Client: The target is a DUF7878 domain-containing protein from Cellulomonas.

Target sequence: MQFHHEGIDFSELGGDLVTDYLVSVQADLTIVDRDVVIYDEPCFPVAELAWSLTRWLRAVERQDFRLDSLSSSLIGLVTIAREGNGWVVFSEQSSHVRSGPVSDDVIEACARDFISSVSRDLTAYGVDPDRIIG

Starting minibinder: MSEIRRREYEKIEKLVMEKSGKPMERRLERKVHAALHLYEAGIPEEHRNLFKSLLKSIIEMIKNL

This is the structural model for those sequences.
Amino acid sequence: MQFHHEGIDFSELGGDLVTDYLVSVQADLTIVDRDVVIYDEPCFPVAELAWSLTRWLRAVERQDFRLDSLSSSLIGLVTIAREGNGWVVFSEQSSHVRSGPVSDDVIEACARDFISSVSRDLTAYGVDPDRIIG
Amino acid sequence: MSEIRRREYEKIEKLVMEKSGKPMERRLERKVHAALHLYEAGIPEEHRNLFKSLLKSIIEMIKNL
Repeated sequence: MQFHHEGIDFSELGGDLVTDYLVSVQADLTIVDRDVVIYDEPCFPVAELAWSLTRWLRAVERQDFRLDSLSSSLIGLVTIAREGNGWVVFSEQSSHVRSGPVSDDVIEACARDFISSVSRDLTAYGVDPDRIIG
Repeated sequence: MSEIRRREYEKIEKLVMEKSGKPMERRLERKVHAALHLYEAGIPEEHRNLFKSLLKSIIEMIKNL
């Protein structure tokens, strides 16, 4: 299971507030479970996704994750939902394409690896990732 | 999505379709949704520059259809 992003673009960034980053930092997002592409989207708000996943990982009781993006009308463009004793990943935009169930450890590692990747990109741009995504 | 935000989005979607014959591209769609979220929130003072920047970008992209 991997949340992968490519081609992160800071060129639309016009301010230095957290919300400026959440709205304006975009990349090509691909979510892959083994060899199956679950979701593939250009111009995706990857800083906002990292911000949201960071808070989801910190929750005491982990609810389903359903991205509620400032940049979309559809809740759950990225969804991580409990199914039995595991987690499945899908987009509400294509909800019939779903990952197989993964354990808590696998989904946590997946989310942390994505957050770390976005954090490295923010650092390379010259901003403290802790200030932006927390 | 709020009813007000949905109606405003549909107006812009119609304008884009009339001018270009195509649905909004993803980049434009993202900006329109972000601008409408800020507008619905009353355009908080700390985000006024972000809102203006989004509007400027949206107008330029629509002009170039």

Consultant: The structures and effects discussed here are plausible predictions from a model, and none has been measured.

Client: What happens to binding if we go with p.Arg26Pro?

Consultant: It is predicted to weaken. Arg26, in the binder's second helix, forms a salt bridge with Glu41 on a target strand. Proline rests against target Pro42 instead. Losing the charge pair probably matters, and proline may also strain the helix. We keep the starting sequence as the working design.

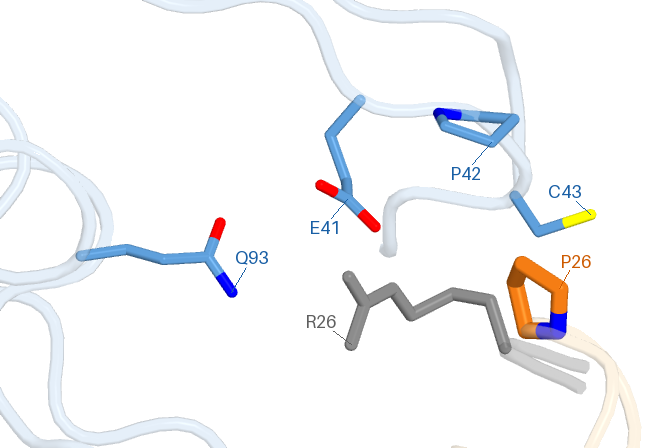
The binder's p.Arg26Pro near target Glu41 and Pro42, with the old side chain gray, the new one orange and target residues blue. The close-ups each come from a single predicted structure, whose polar contacts are dashed; the discussion ignores those that don't recur across predictions.

Client: Does binding rise after p.Arg30Leu/p.Leu50His?

Consultant: No, predicted binding falls sharply, and the binder has no reliable placement. Its Arg30 pairs with target Glu41, hydrogen-bonds to the Cys43 backbone and touches Ser71, while its Leu50, in the third helix, lies against target Thr19 and Val23. Leucine removes a charge and histidine adds polarity at a hydrophobic contact; either could be responsible.

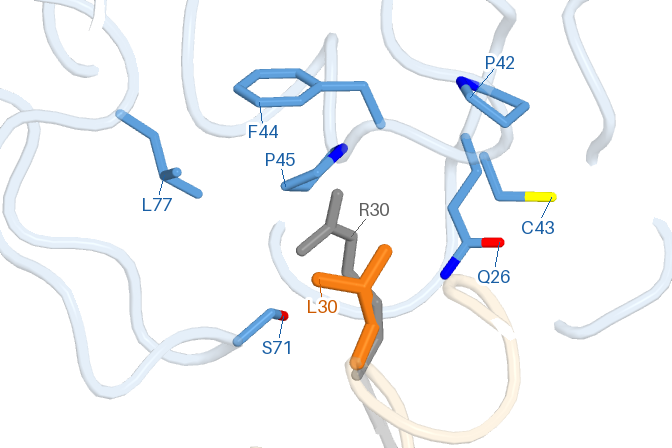
The p.Arg30Leu mutation with target Cys43, Pro45 and Ser71.

Client: Is complex formation favoured or disfavoured by p.His33Ile/p.His47Tyr?

Consultant: Disfavoured, in the model. Binder His33 lies along the target loop from Ser71 to Ser73, and isoleucine no longer reaches Ser73. Tyrosine at binder loop position 47 keeps histidine's contact with target Thr19. Nearby, binder Arg26, Arg30 and Ala34 gain contacts, but Ala34 loses its backbone hydrogen bond to target Leu70, and binder Leu54 leaves target Val23. The binder may sit differently, through either mutation.

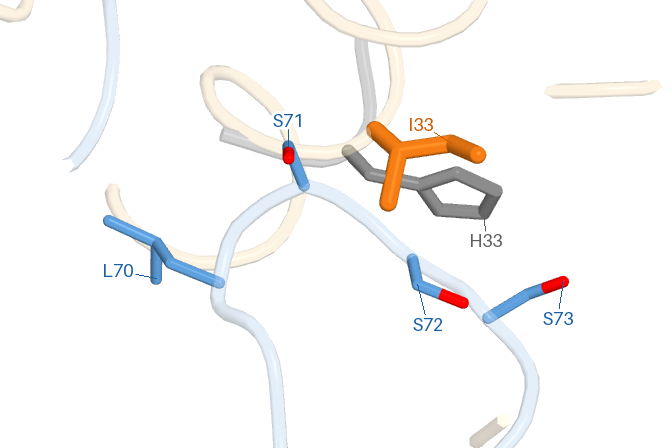
The p.His33Ile mutation beside target Ser71, Ser72 and Ser73.

Client: Is binding stronger or weaker with p.Ala34Val/p.Leu54Met?

Consultant: Stronger, as predicted. In the binder's second helix, Val34 keeps alanine's contact with target Val23 and its backbone hydrogen bond to Leu70, and also reaches Ser71. Binder Leu54 rested on Val23, whereas methionine only grazes Val23 and Ser24. Valine may fill the space better, though the mutations cannot be credited separately. Both enter the working design.

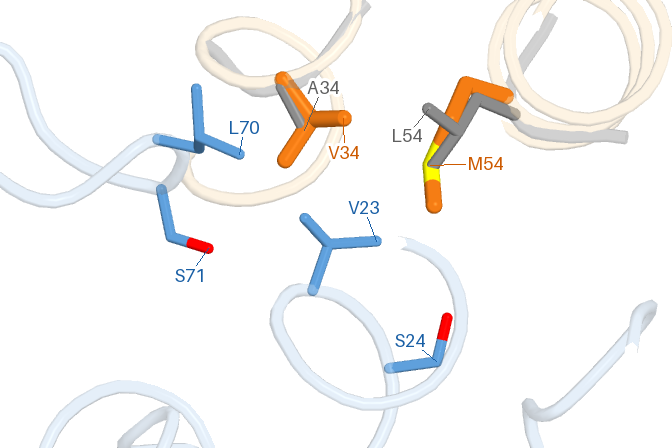
The p.Ala34Val/p.Leu54Met mutations with target Val23, Ser24, Leu70 and Ser71.

Client: If we introduce p.His33Leu/p.Leu50Phe, should we expect the binder to improve?

Consultant: No, expect a steep decline, with no dependable model of the complex. Leucine lacks the polar ring that binder His33 lays against the target's serines, and phenylalanine may crowd target Thr19 and Val23, where binder Leu50 sits. Their shares of the loss are unknown.

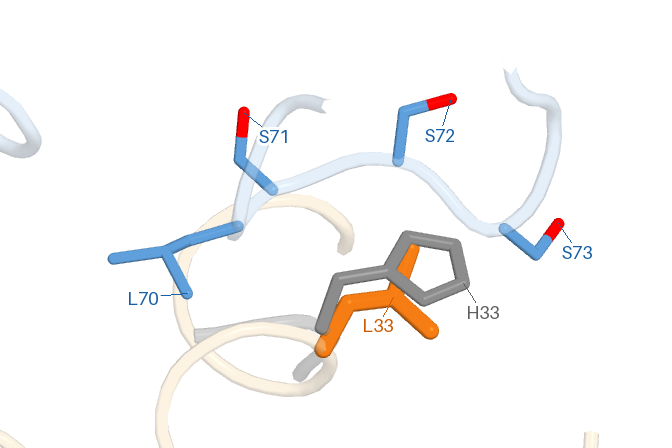
The p.His33Leu mutation beside the target loop from Leu70 to Ser73.

Client: Good or bad for binding: p.Arg30Lys?

Consultant: Very bad, by prediction. In the working design, binder Arg30 pairs with target Glu41, bonds to the Cys43 backbone and touches Pro45 and Ser71. Lysine hydrogen-bonds to the Pro42 and Cys43 backbones and keeps Ser71, but loses Glu41 and Pro45. Positive charge alone seems insufficient; arginine's longer reach and broad tip probably serve these partners together.

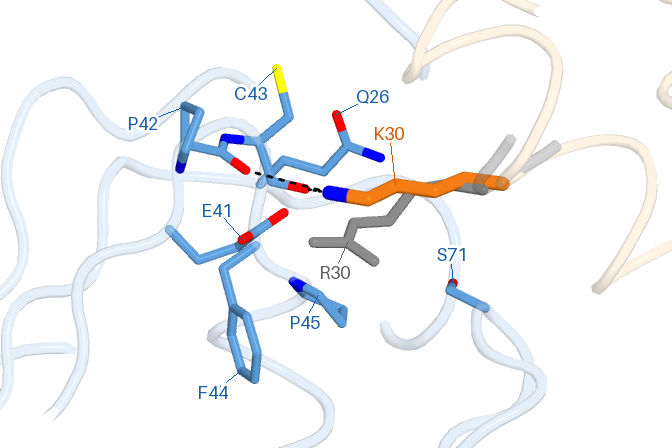
The p.Arg30Lys mutation among target Glu41, Pro42, Cys43, Pro45 and Ser71.

Client: What happens with p.Arg30Gln/p.Val34Ile?

Consultant: Computed binding gets weaker. Binder Gln30 keeps target Cys43 and Ser71 and adds a hydrogen bond to Gln26, but gives up Glu41 and Pro45. Binder Ile34 makes the same contacts as valine. The binder's Arg26 gains a bond to the target's Pro42 backbone, and its Arg27 touches target Gln26. These additions may partly offset the lost salt bridge, though isoleucine's role is unresolved.

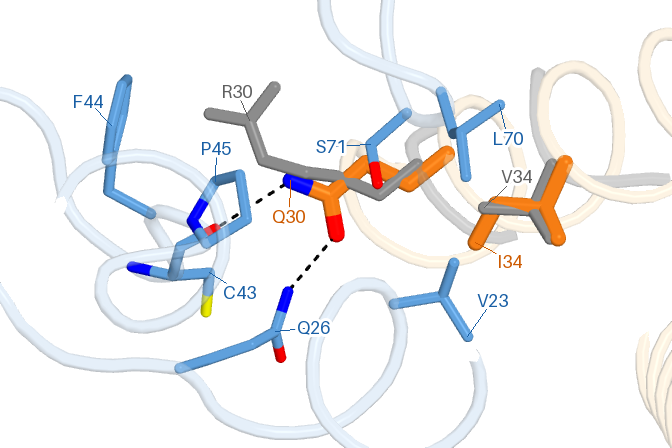
The p.Arg30Gln/p.Val34Ile mutations with target Val23, Gln26, Cys43 and Ser71.

Client: Does binding rise after p.Lys31Arg?

Consultant: No, it falls in the prediction. Lys31, in the binder's second helix, forms a salt bridge with Glu12 in a target loop. Arginine does the same, so the contacts leave this decline unexplained.

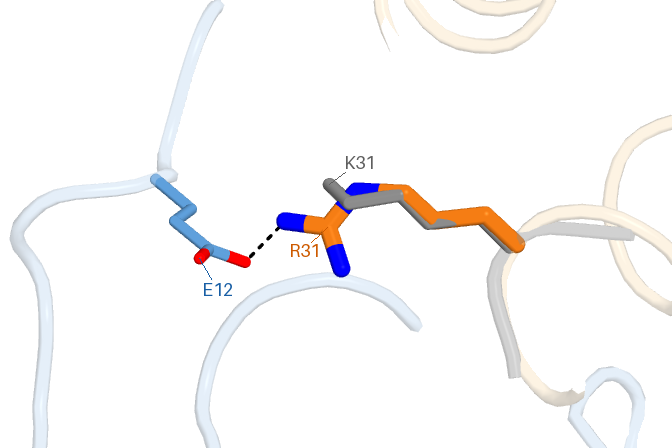
The p.Lys31Arg mutation beside target Glu12.

Client: Does p.Arg30Tyr/p.Val34Ile favour or disfavour the complex?

Consultant: The model strongly disfavours it and finds no convincing binding arrangement. A rigid, neutral ring cannot reproduce binder Arg30's salt bridge to target Glu41. Ile34 also appears in the milder glutamine variant, which casts suspicion on tyrosine without isolating it.

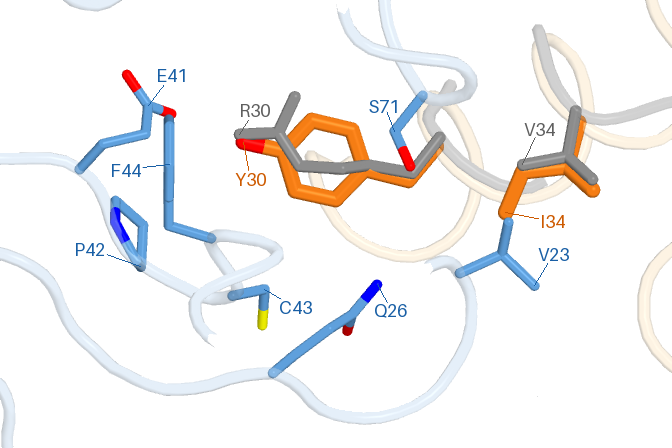
The p.Arg30Tyr/p.Val34Ile mutations with target Val23, Glu41, Cys43 and Ser71.

Client: Stronger or weaker with p.Arg27Glu?

Consultant: Much weaker, we predict, and the binder's position becomes uncertain. Its Arg27 pairs with target Glu12 from one helical turn before Lys31. Reversing the charge probably turns that attraction into repulsion.

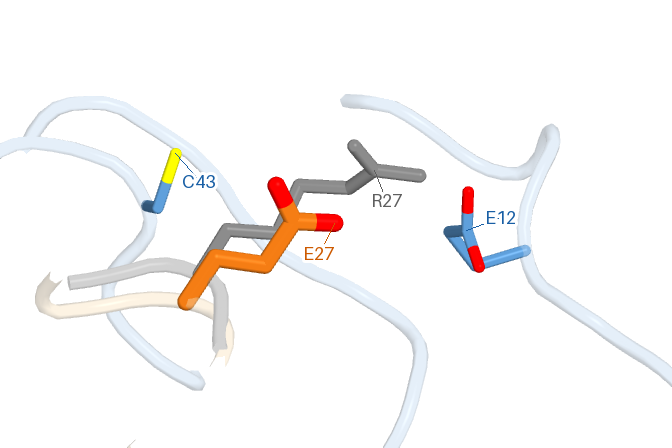
The p.Arg27Glu mutation with target Glu12 and Cys43.

Client: Should we expect improvement from p.Leu50Tyr?

Consultant: No, expect a large decline, without a trustworthy docked structure. Binder Leu50 lies against Thr19 and Val23 on a target helix. Tyrosine alone is enough to upset the model, and the histidine and phenylalanine variants also fare poorly, suggesting that this spot suits an aliphatic side chain better than a ring.

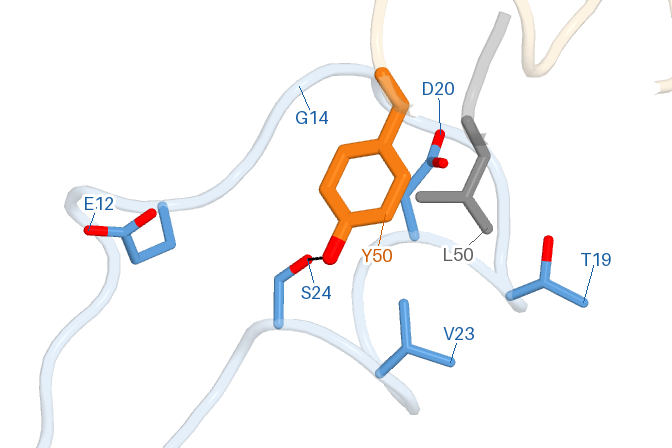
The p.Leu50Tyr mutation near target Thr19, Asp20 and Val23.

Client: Is p.Glu46Phe good or bad for binding?

Consultant: Very bad, according to the model. Glu46, in a binder loop, only brushes target Leu17, whereas phenylalanine settles against it. That looks like a sensible hydrophobic pairing, so the contacts do not account for the drop.

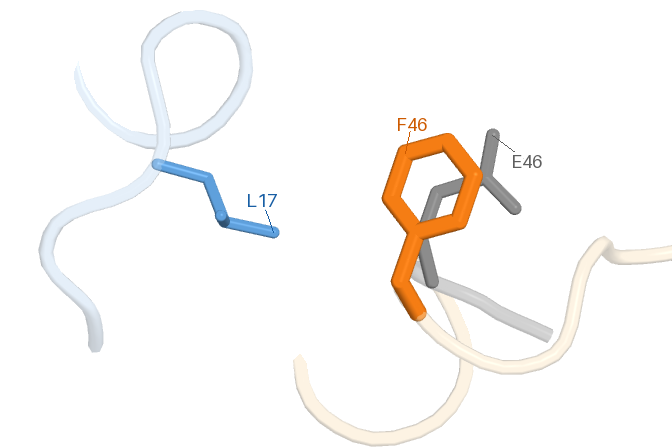
The p.Glu46Phe mutation beside target Leu17.

Client: What does p.Arg30Met do to binding?

Consultant: Predicted binding gets far weaker. Binder Met30 touches target Gln26, Cys43, Pro45 and Ser71, but has neither arginine's salt bridge to Glu41 nor its hydrogen bond to the Cys43 backbone. Filling the space apparently cannot replace those polar interactions.

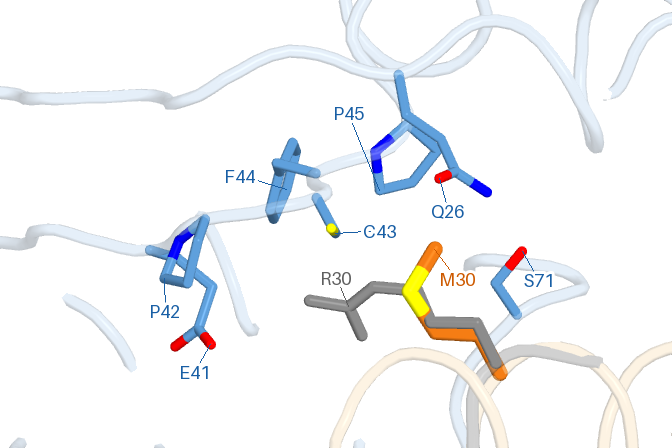
The p.Arg30Met mutation among target Gln26, Glu41, Cys43, Pro45 and Ser71.

Client: Does binding rise after p.Ser53Arg?

Consultant: Yes, it is predicted to rise. Ser53, in the binder's third helix, has no lasting contact with the target. Arginine forms a salt bridge with target Asp20, rests against Gly14 and hydrogen-bonds to its backbone. Its length and charge seem to recruit a patch beyond serine's reach. Arg53 joins Val34 and Met54 in the working design.

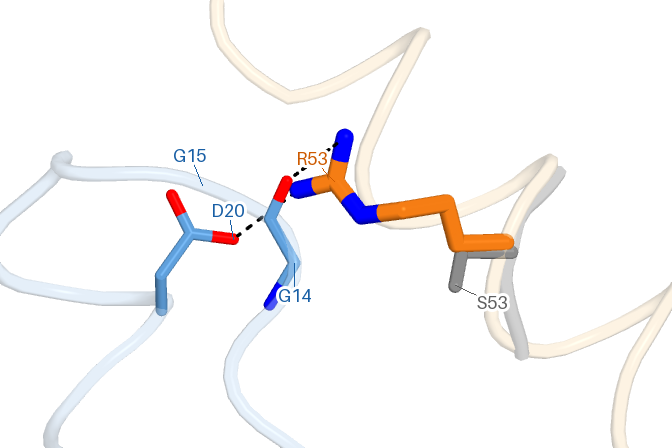
The p.Ser53Arg mutation with target Gly14, Gly15 and Asp20.

Client: Is complex formation favoured or disfavoured by p.Met1Phe/p.Arg26Lys?

Consultant: Neither; the prediction is about the same. Binder Met1 touches target Ser73, while phenylalanine finds no stable partner. Binder Lys26 preserves arginine's salt bridge to target Glu41 and its contact with Cys43, and adds Pro42. Either positive residue may serve here, unless the mutations offset each other. Neither is carried forward.

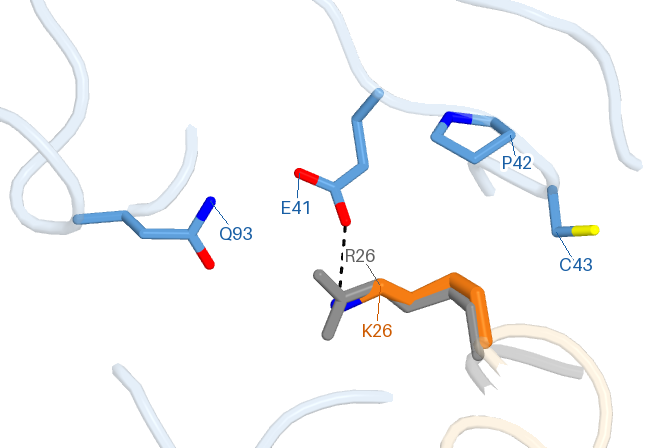
The p.Arg26Lys mutation with target Glu41, Pro42 and Cys43.

Client: Stronger or weaker for p.Arg26Tyr/p.His37Tyr?

Consultant: Far weaker in the model, which cannot place the binder with confidence. Tyrosine at binder position 26 removes the charge facing target Glu41. Binder His37, further along that helix, touches target Leu70 and hydrogen-bonds to its backbone, a geometry the longer tyrosine may not match. Either change could drive the loss.

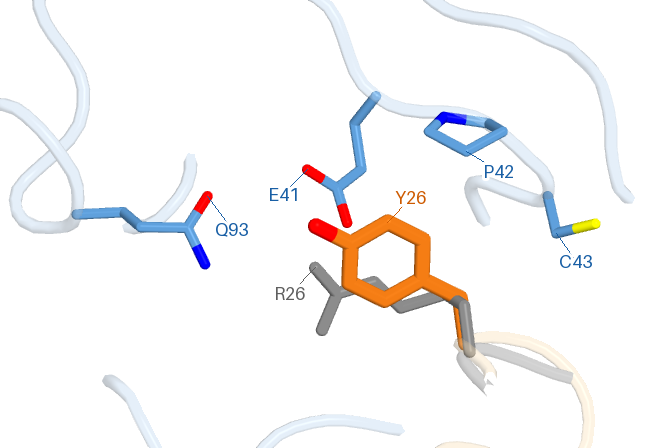
The p.Arg26Tyr mutation with target Glu41, Pro42 and Cys43.

Client: If we introduce p.Lys31Pro, should the binder improve?

Consultant: No, expect a severe decline, with no well-defined complex. Proline cannot make binder Lys31's salt bridge to target Glu12. It also lacks the backbone hydrogen a helix needs, so it may distort the helix carrying much of the interface.

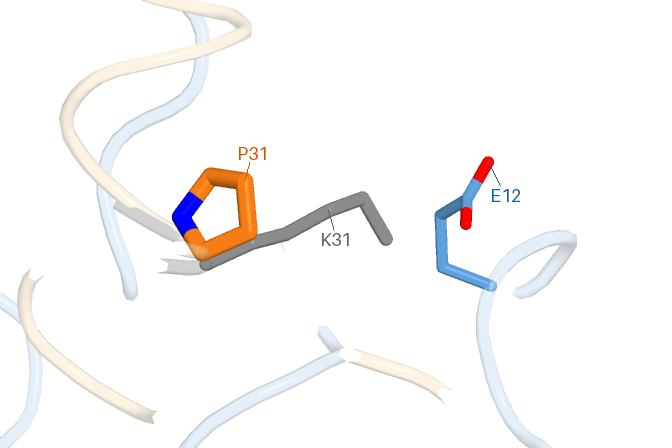
The p.Lys31Pro mutation near target Glu12.

Client: Good or bad for binding: p.Arg53Tyr?

Consultant: Bad, as modelled. Binder Tyr53 lies along target Glu12, Leu13 and Gly14 and hydrogen-bonds to the Glu12 backbone. It loses arginine's salt bridge to Asp20 and bond to Gly14, and binder His47 loses a hydrogen bond to target Thr19. The polar links seem worth more than the wider ring contact, so Arg53 stays.

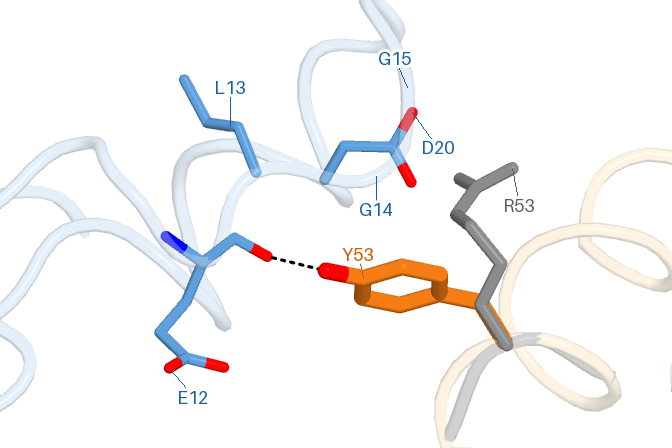
The p.Arg53Tyr mutation with target Glu12, Leu13, Gly14 and Asp20.

Client: Which design comes out best overall?

Consultant: The one carrying p.Ala34Val/p.Ser53Arg/p.Leu54Met. It is predicted to bind far better than the start, with a confidently modelled interface.

Final sequence: MSEIRRREYEKIEKLVMEKSGKPMERRLERKVHVALHLYEAGIPEEHRNLFKRMLKSIIEMIKNL

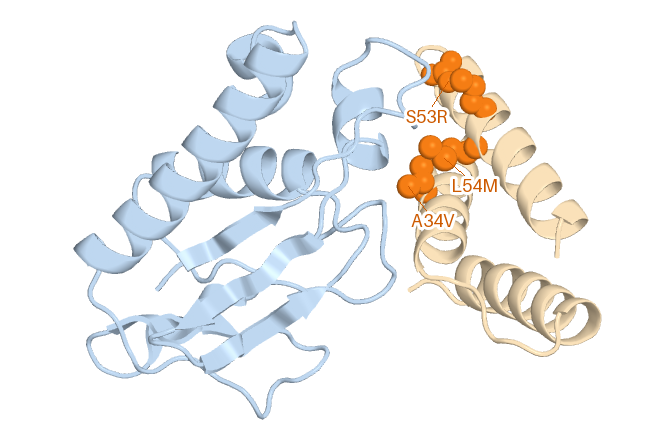
The final complex, with the target pale blue, the binder pale orange and side chains that differ from the start as orange spheres.

Client: What does this target want from a binder?

Consultant: The predictions favour positive side chains facing its acidic residues. On the binder, that means arginine at 30 for target Glu41 and the Cys43 backbone, arginine or possibly lysine at 26 for Glu41, Arg27 and Lys31 for Glu12, and arginine at 53 for Asp20 and Gly14.

They also favour modest aliphatic side chains against target Val23: binder Leu50, and Val34, introduced together with Met54. The binder's histidines look worth keeping, His33 along the target's serine loop, His37 at Leu70 and His47 at Thr19, although their replacements appear only in pairs.

In the binder, the predictions argue against replacing Arg30, a negative charge at 27, proline at 26 or 31, arginine at 31, phenylalanine at 46, rings at 50 and tyrosine at 53. Extra contact area does not appear to make up for a lost salt bridge.